# Fitting a minibinder to a putative quinol monooxygenase

A surface that mixes oily side chains, charges and exposed backbone poses a chemical problem: a binder must cover the nonpolar parts without stranding polar groups that were content in water. Such a site, part helix and part strand, was the target here, on a putative quinol monooxygenase from Pedobacter. The structures and binding effects described, however plausible, were all computed rather than measured.

Target sequence: MTFVIVGFVNTLTFAQSVQMVRIAKLEIYPEHLAQYKKLLEEEITSSIKKEPGVLTLYAVAEKDRPNFITIFETYLDEQAYQKHLKSPHFIKYKTSTEKMVKNLELIPCLPISLGAKQKH

Starting minibinder: LNEMLNFYYNMFASTLREVEEDAADDDSPEARRLRRLLARGLRRAAAYGRALRRTGGRLSEAERDRYEKAVLTSGDEVEQQKQRWRRARRQ

Computed backbone of the complex, before any changes:
Amino acid sequence: MTFVIVGFVNTLTFAQSVQMVRIAKLEIYPEHLAQYKKLLEEEITSSIKKEPGVLTLYAVAEKDRPNFITIFETYLDEQAYQKHLKSPHFIKYKTSTEKMVKNLELIPCLPISLGAKQKH
Amino acid sequence: LNEMLNFYYNMFASTLREVEEDAADDDSPEARRLRRLLARGLRRAAAYGRALRRTGGRLSEAERDRYEKAVLTSGDEVEQQKQRWRRARRQ
């Protein structure tokens, strides 16, 4: 009984303590790139401002291929991710950009180390 | 109204229409899985819609969370499988 309780708690602790990490790789049609970037910036700004569970949304474009975009995403947990998916700002972004995206790859990740400088 | 439910329902329905109109004869494993995921997503969205109508929107927080989680899980699965299906068609 004690072994089972410890195992169950440890399993829940690991699952709930592990940040959810995803990489999105997108290819944007070049004629839509400027508008896409504006919409993405608006969505990221809203998500960070309004959702404590959205910890990181770092979007970058390849220097030599600026329509190839990678977004590094971290969430407090699965619940925070699910809440993000139903948010009005995320839905607006998805609806507005659906026809601008030529290719999308969603890559779930296991964190190795999540370093960032923080200010007080 | 419920913007989340409307968005995911429409995404499931439009994706299914795309598969049935543009690839009705596609019997690949990718297409078959996508159709199954779409059917489940539409059922989950419909179930949430019926629950909202039955209760006049007065679901408990726990009930609402369960319905929303089911729809959102299907949304994520469909999005991933849709991209696998599109990639397979391009090859």

Initially, the binder's first helix laid M4, F7 and Y8 against the target's helical region. Its third helix ran from target K86, paired with binder E68, to target L104 on a strand. Each mutant was compared with the parent sequence, meaning the best design up to that point.

## K69R + G75Y

Binder K69 only grazed target Q82, and G75 had no lasting contact. Once K69R + G75Y was in the sequence, predicted affinity was far higher, and this mutant became the parent sequence.

R69 still only grazed Q82, but Y75 rested against target L85. Filling the space beside a glycine with an aromatic ring probably buried more nonpolar surface, although neither mutation was tested alone.

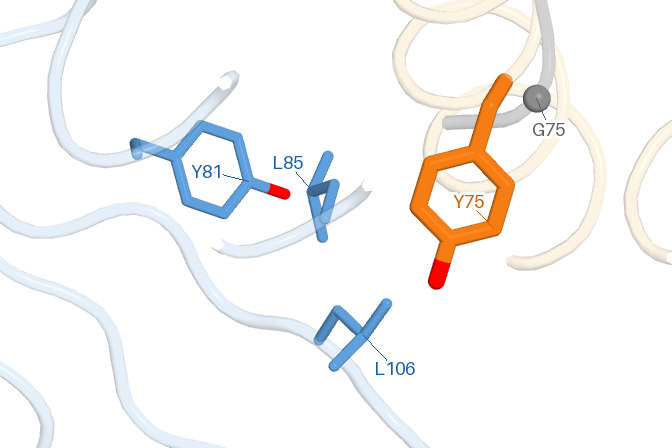
G75Y beside target Y81, L85 and L106, with the old side chain gray, the new one orange and target residues blue. The close-ups each come from a single predicted structure, whose polar contacts are dashed; a bond that most other predictions lack is treated as absent in the text.

## Y8F + L72F

Binder Y8 hydrogen-bonded to the backbone of target L85 and touched L85 and I91, while L72 lay against target Q82 and L85. Relative to the parent sequence, Y8F + L72F was predicted to bind far worse.

F8 still touched L85 but had no hydroxyl for the hydrogen bond. F72 additionally reached target K86, which lost a salt bridge to binder D65. The missing polar links may have outweighed the extra contact.

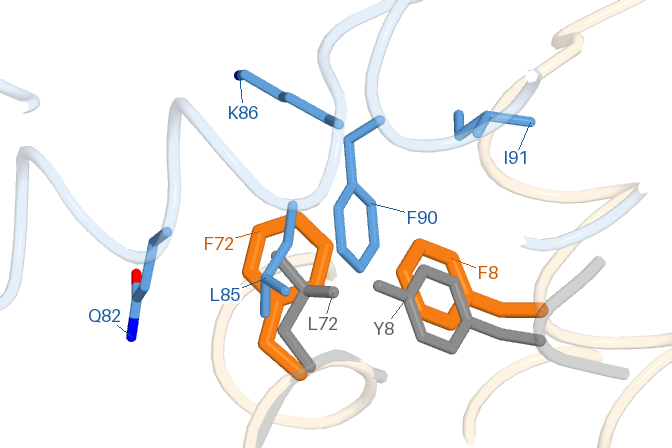
Y8F + L72F with target Q82, L85, K86, F90 and I91.

## L72G + R86Y

Binder L72 covered target Q82 and L85, whereas binder R86 had no regular partner. For L72G + R86Y, the computed consequence was much poorer binding.

No reliable bound arrangement emerged, so new contacts could not be read. Glycine removes a side chain and tends to destabilize helices, and either effect could have mattered.

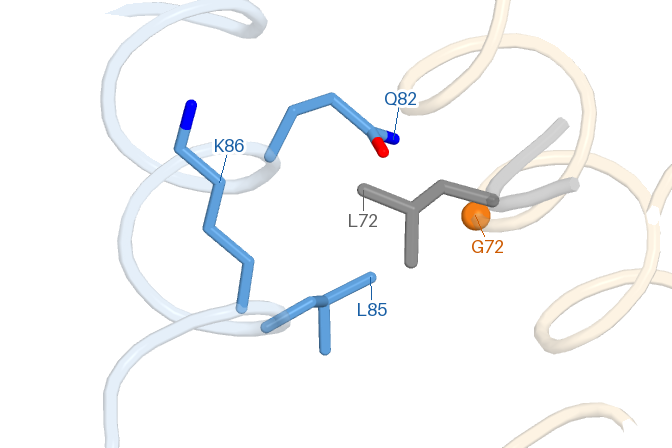
L72G with target Q82, L85 and K86.

## M11F + E79F

Binder M11 made no consistent contact, and E79 leaned on target L106. M11F + E79F rendered the modelled binder stickier toward the target, and both mutations were carried forward.

F79 spanned target L104 and L106, a plausible match between a nonpolar ring and two leucines. F11 stayed off the interface, though an indirect contribution remained possible.

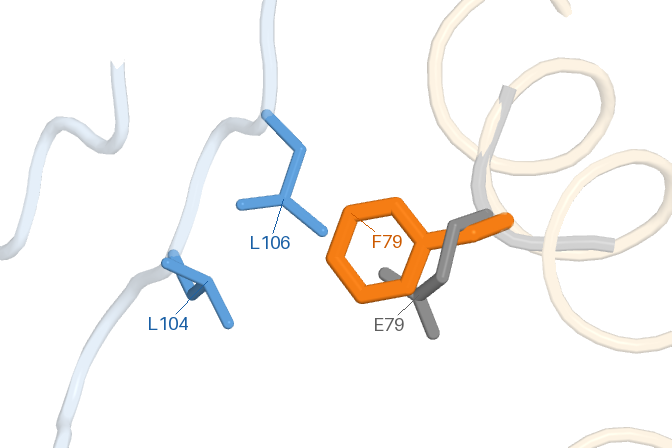
E79F with target L104 and L106.

## A13Q + F79E

Binder A13 lay away from the contacts, while F79 covered target L104 and L106. When the binder underwent A13Q + F79E, its complex was expected to form less readily.

Q13 found no partner, and E79 touched only L106. This supported the idea that covering both leucines helped.

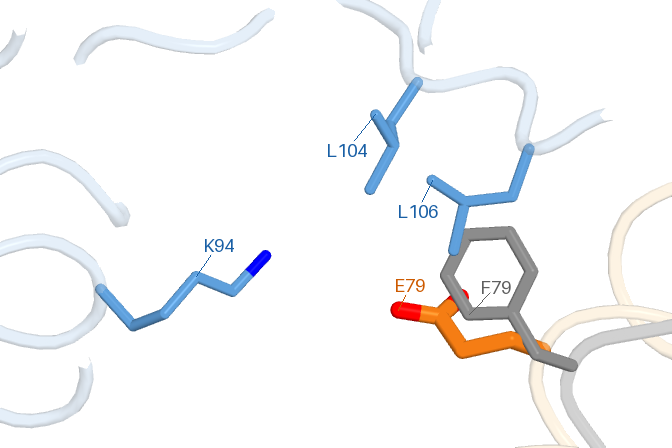
F79E with target K94, L104 and L106.

## F79E + Q83W

Binder F79 again started on the two leucines, while Q83 touched target E105 and hydrogen-bonded to the L106 backbone. With F79E + Q83W, predicted binding improved, giving a new parent sequence.

W83 stretched along target V101, K102, N103 and L104, and binder R87 gained a hydrogen bond to N103. E79 now reached both leucines and formed a salt bridge with target K94. Since F79E had just featured in a loss, the broad tryptophan ring probably drove the gain, perhaps also seating the glutamate better.

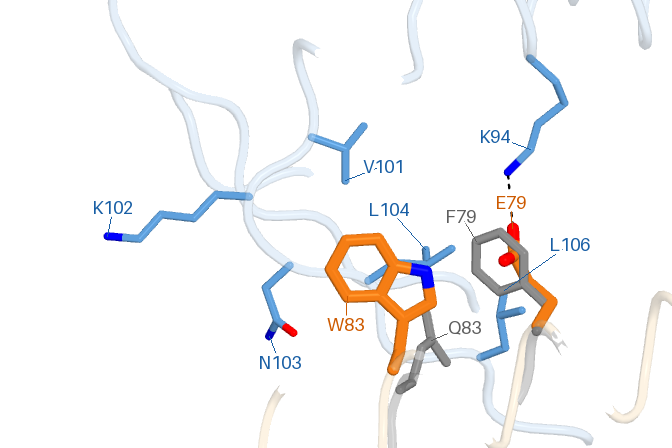
F79E + Q83W with target K94, V101 to L104 and L106, the old binder overlaid on the new pose.

## D76N + R87K

Binder D76 touched and hydrogen-bonded to target Y81, close to the like-charged target E78. R87 hydrogen-bonded to target N103 and the L104 backbone. Once D76N + R87K was in place, predicted affinity was lower.

N76 kept the Y81 contacts without the charge conflict, but K87 merely brushed N103. Lysine probably could not reproduce the bonds of arginine's branched tip, even though binder R90 picked up one to N103.

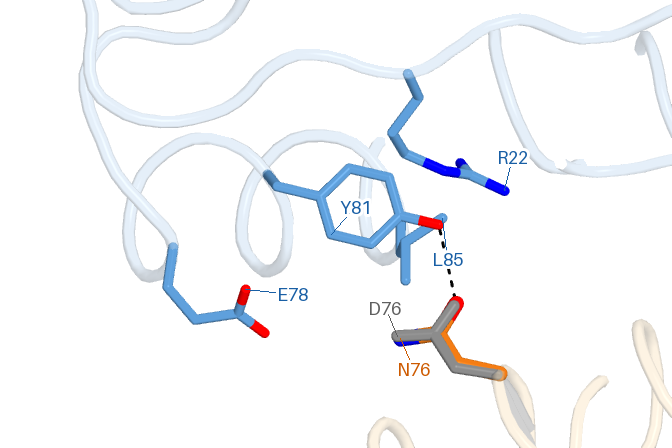
D76N with target R22, E78, Y81 and L85.

## L72Y + R90H

In this parent sequence, binder L72 touched target Q82, L85 and K86, and R90 hydrogen-bonded to the target K102 backbone. L72Y + R90H came out worse in predicted binding.

Y72 missed K86, and H90 lost touch with the target. The ring may have fitted poorly, or histidine may have been too short.

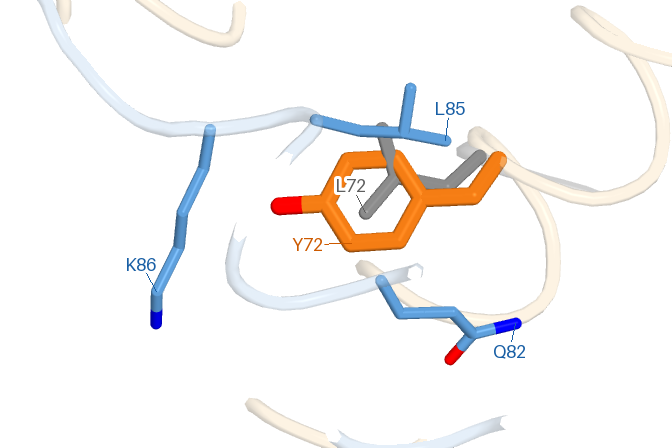
L72Y with target Q82, L85 and K86.

## E68K + R90Q

Binder E68 formed a salt bridge with target K86, and R90 held the target K102 backbone. The modelled consequence of E68K + R90Q was a large loss of binding.

K68 put a positive charge beside K86, Q90 found no partner, and the binder shifted. Turning attraction into repulsion was a likely contributor.

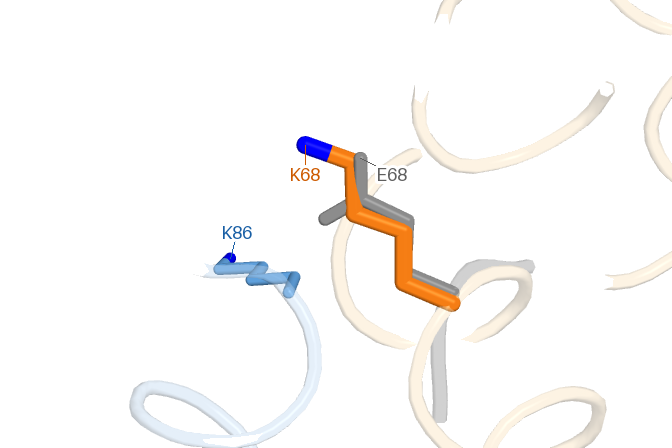
E68K with target K86.

## W83F + R87I

Binder W83 lay along target V101 to L104, with R87 bonded to N103 and the L104 backbone. W83F + R87I made the binder far less sticky in the prediction.

F83 touched only target E105, and I87 made no lasting contact. A smaller ring and a side chain without hydrogen-bond donors apparently could not hold this strand.

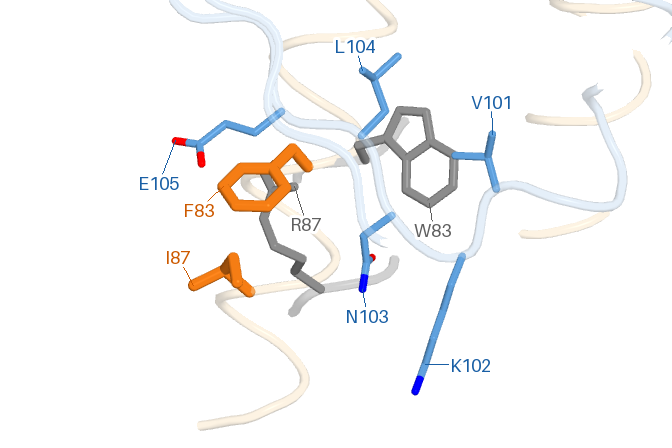
W83F + R87I with target V101 to E105.

## E68Q + D76Q

Binder E68 paired with target K86, and D76 bonded to target Y81. After E68Q + D76Q, the complex was predicted to form less readily.

Q68 kept only a hydrogen bond to K86. Q76 still touched Y81 but bonded to target Q82 instead. Losing the salt bridge may have cost more than was saved by removing the charge near target E78.

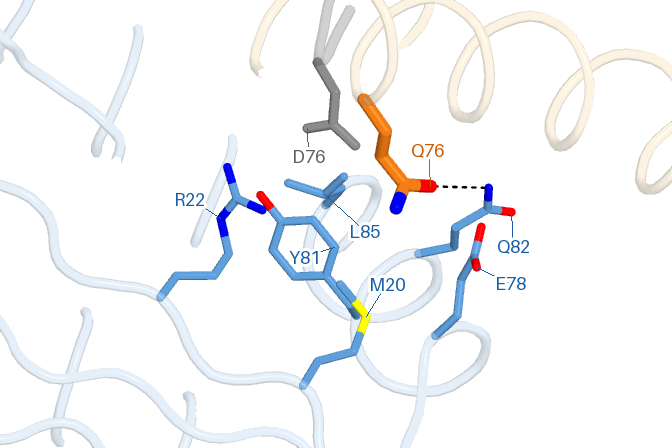
D76Q with target M20, R22, E78, Y81, Q82 and L85.

## E79T + Q80L

Binder E79 linked target K94, L104 and L106, while Q80 touched L106 and hydrogen-bonded to its backbone. With E79T + Q80L, predicted binding weakened sharply.

T79 retained only L106, L80 met target P108, and the binder moved. New contacts arose elsewhere but seemingly did not replace the two lost polar anchors.

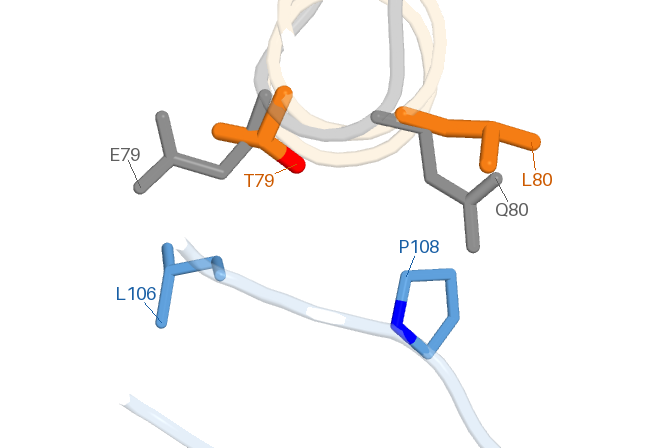
E79T + Q80L with target L106 and P108, the old binder overlaid on the new pose.

## A24P + Y75G

Binder A24 sat in a loop off the interface, and Y75 rested on target L85 and F90. With A24P + Y75G in the sequence, expected affinity was lower.

Neither new residue engaged the target. Uncovering that nonpolar patch was the likelier cause, consistent with the earlier gain when tyrosine arrived.

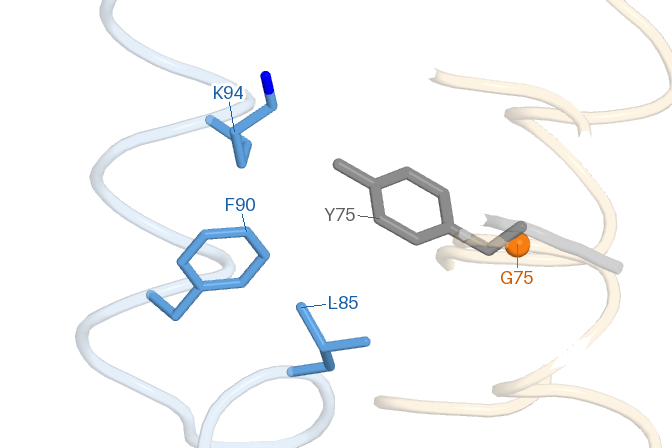
Y75G with target L85, F90 and K94.

## Y75G + W83H

Binder Y75 covered target L85 and F90, and W83 covered target V101 to L104. Against the parent sequence, Y75G + W83H was computed to be far worse.

G75 again offered no contact, while H83 reached only L104, bonding to its backbone. The steeper loss than with A24P + Y75G suggested that shrinking the tryptophan carried its own cost.

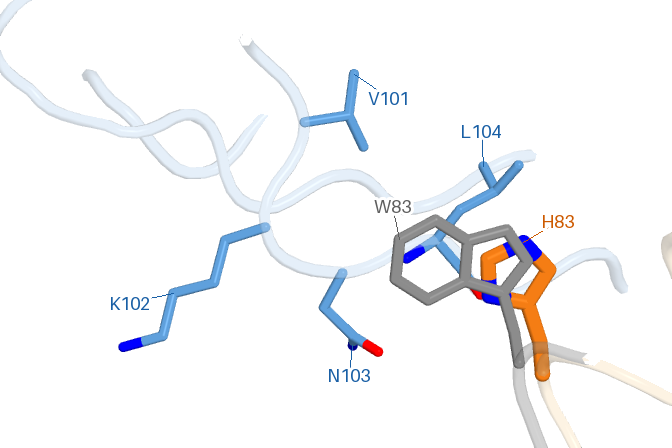
W83H with target V101 to L104.

## L72F + E79P

Binder L72 met target Q82, L85 and K86, while E79 met target K94 and both strand leucines. For L72F + E79P, predicted binding worsened greatly.

F72 kept the same neighbors and P79 still touched the leucines, but the salt bridge vanished and binder W83 left target V101 and K102. Proline lacks a backbone amide hydrogen and may have distorted the helix.

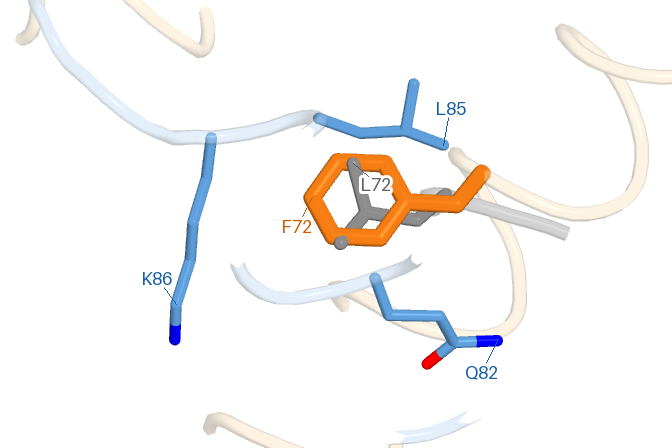
L72F with target Q82, L85 and K86.

## D76Y + E79W

Binder D76 bonded to target Y81, and E79 bridged to target K94 beside the leucines. D76Y + E79W left the modelled binder much less sticky.

Y76 lay against target R22, and W79 kept only the leucines. The binder shifted, breaking hydrogen bonds from its Q80 and R87. Two large rings may have crowded the interface, so the earlier gain with F79 did not generalize to added bulk.

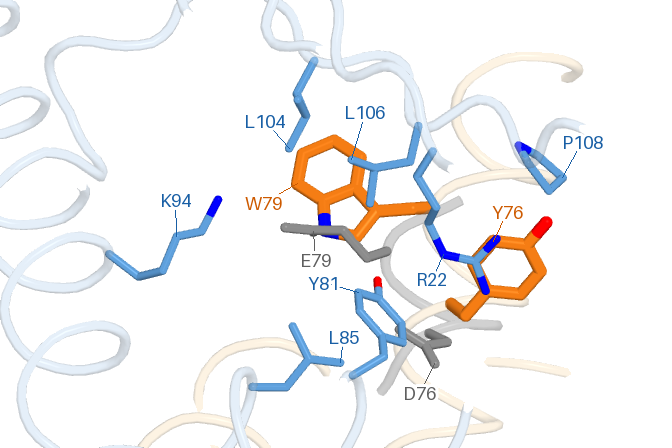
D76Y + E79W with target R22, Y81, L85, K94, L104, L106 and P108.

## V19L + D22E

Binder V19 and D22, in the first helix, had no regular target partners. When the binder underwent V19L + D22E, the complex was expected to form about as readily, and the parent sequence was kept.

Both replacements were conservative and stayed off the interface, which probably explained the indifference.

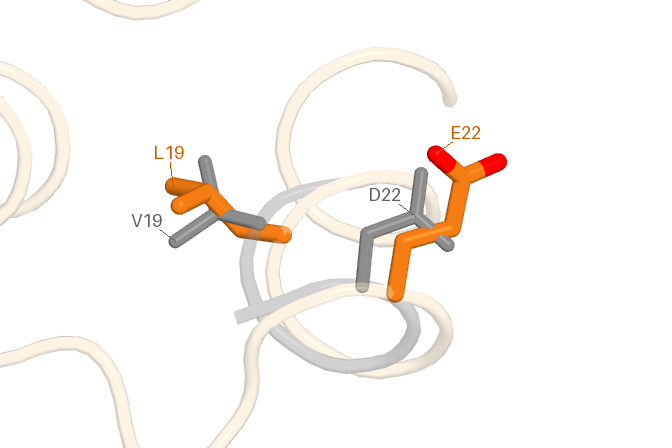
V19L + D22E, with no target residue near enough to draw.

## L72M + Y75L

Binder L72 and Y75 flanked target L85, also reaching target K86 and F90, respectively. With L72M + Y75L, predicted binding fell steeply.

M72 missed K86, L75 made no persistent contact, and binder Y8 lost its backbone hydrogen bond. Nonpolar character alone appeared insufficient without the right shape and reach.

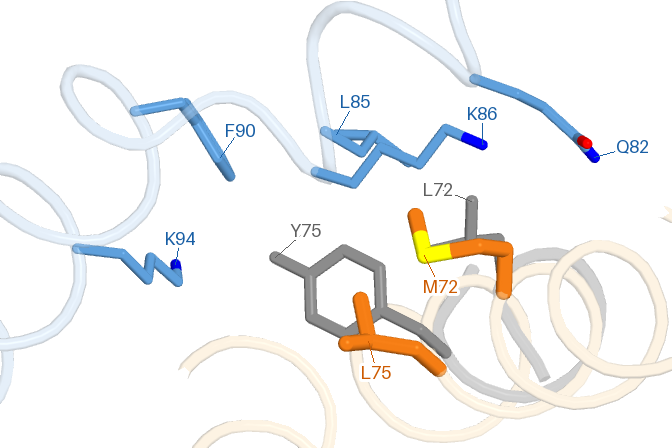
L72M + Y75L with target Q82, L85, K86, F90 and K94.

## Q80N + W83R

Binder Q80 bonded to the target L106 backbone, and W83 lined the same strand. Once Q80N + W83R was introduced, predicted affinity was far lower.

The shorter N80 only skimmed target R22 and P108. R83 took over the L106 bond and touched target E105, while binder R87 left target N103 for a salt bridge with E105. These polar contacts apparently could not replace the surface tryptophan had covered.

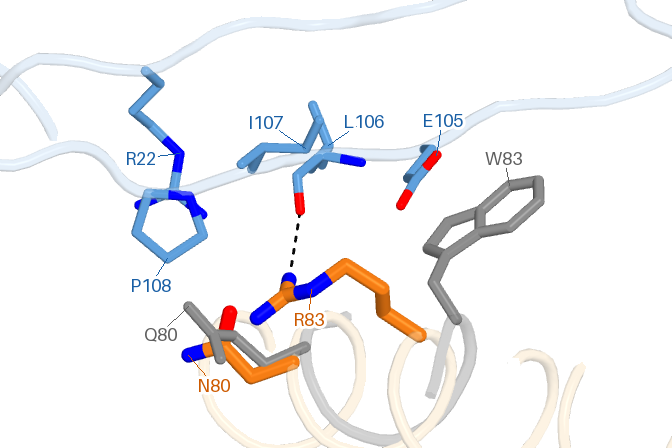
Q80N + W83R with target R22 and E105 to P108, the old binder overlaid on the new pose.

## The resulting design

The best design emerged from the F79E + Q83W mutant and differed from the start by M11F + K69R + G75Y + Q83W, with E79 restored. It was predicted to bind far better than the starting binder, through a confidently modelled interface.

Final sequence: LNEMLNFYYNFFASTLREVEEDAADDDSPEARRLRRLLARGLRRAAAYGRALRRTGGRLSEAERDRYERAVLTSYDEVEQQKWRWRRARRQ

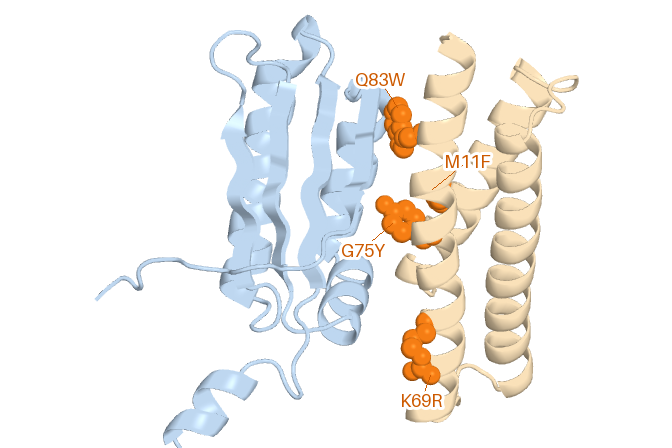
The final complex, with the target pale blue, the binder pale orange and side chains that differ from the start as orange spheres.

## What this target wants

The predictions favored two aromatic anchors on the binder: tyrosine at 75 over target L85 and F90, and tryptophan at 83 along target V101 to L104. Leucine suited position 72, beside target Q82, L85 and K86, while M4 and F7 supplied further contact from the first helix.

Around these, the models favored polar groups with the right reach. Binder E68 and E79 paired with target K86 and K94, and D76 bonded to target Y81. Binder Y8, Q80, R87 and R90 bonded to the target backbone at L85, L106, L104 and K102, respectively. Phenylalanine also served at 79 before W83 arrived.

The predictions argued against shrinking either anchor, placing positive charge opposite target K86, shortening the strand's hydrogen-bonding partners, crowding 76 and 79 with rings together, or putting proline in the third helix. Because mutations came in pairs, each single-position preference remained an inference.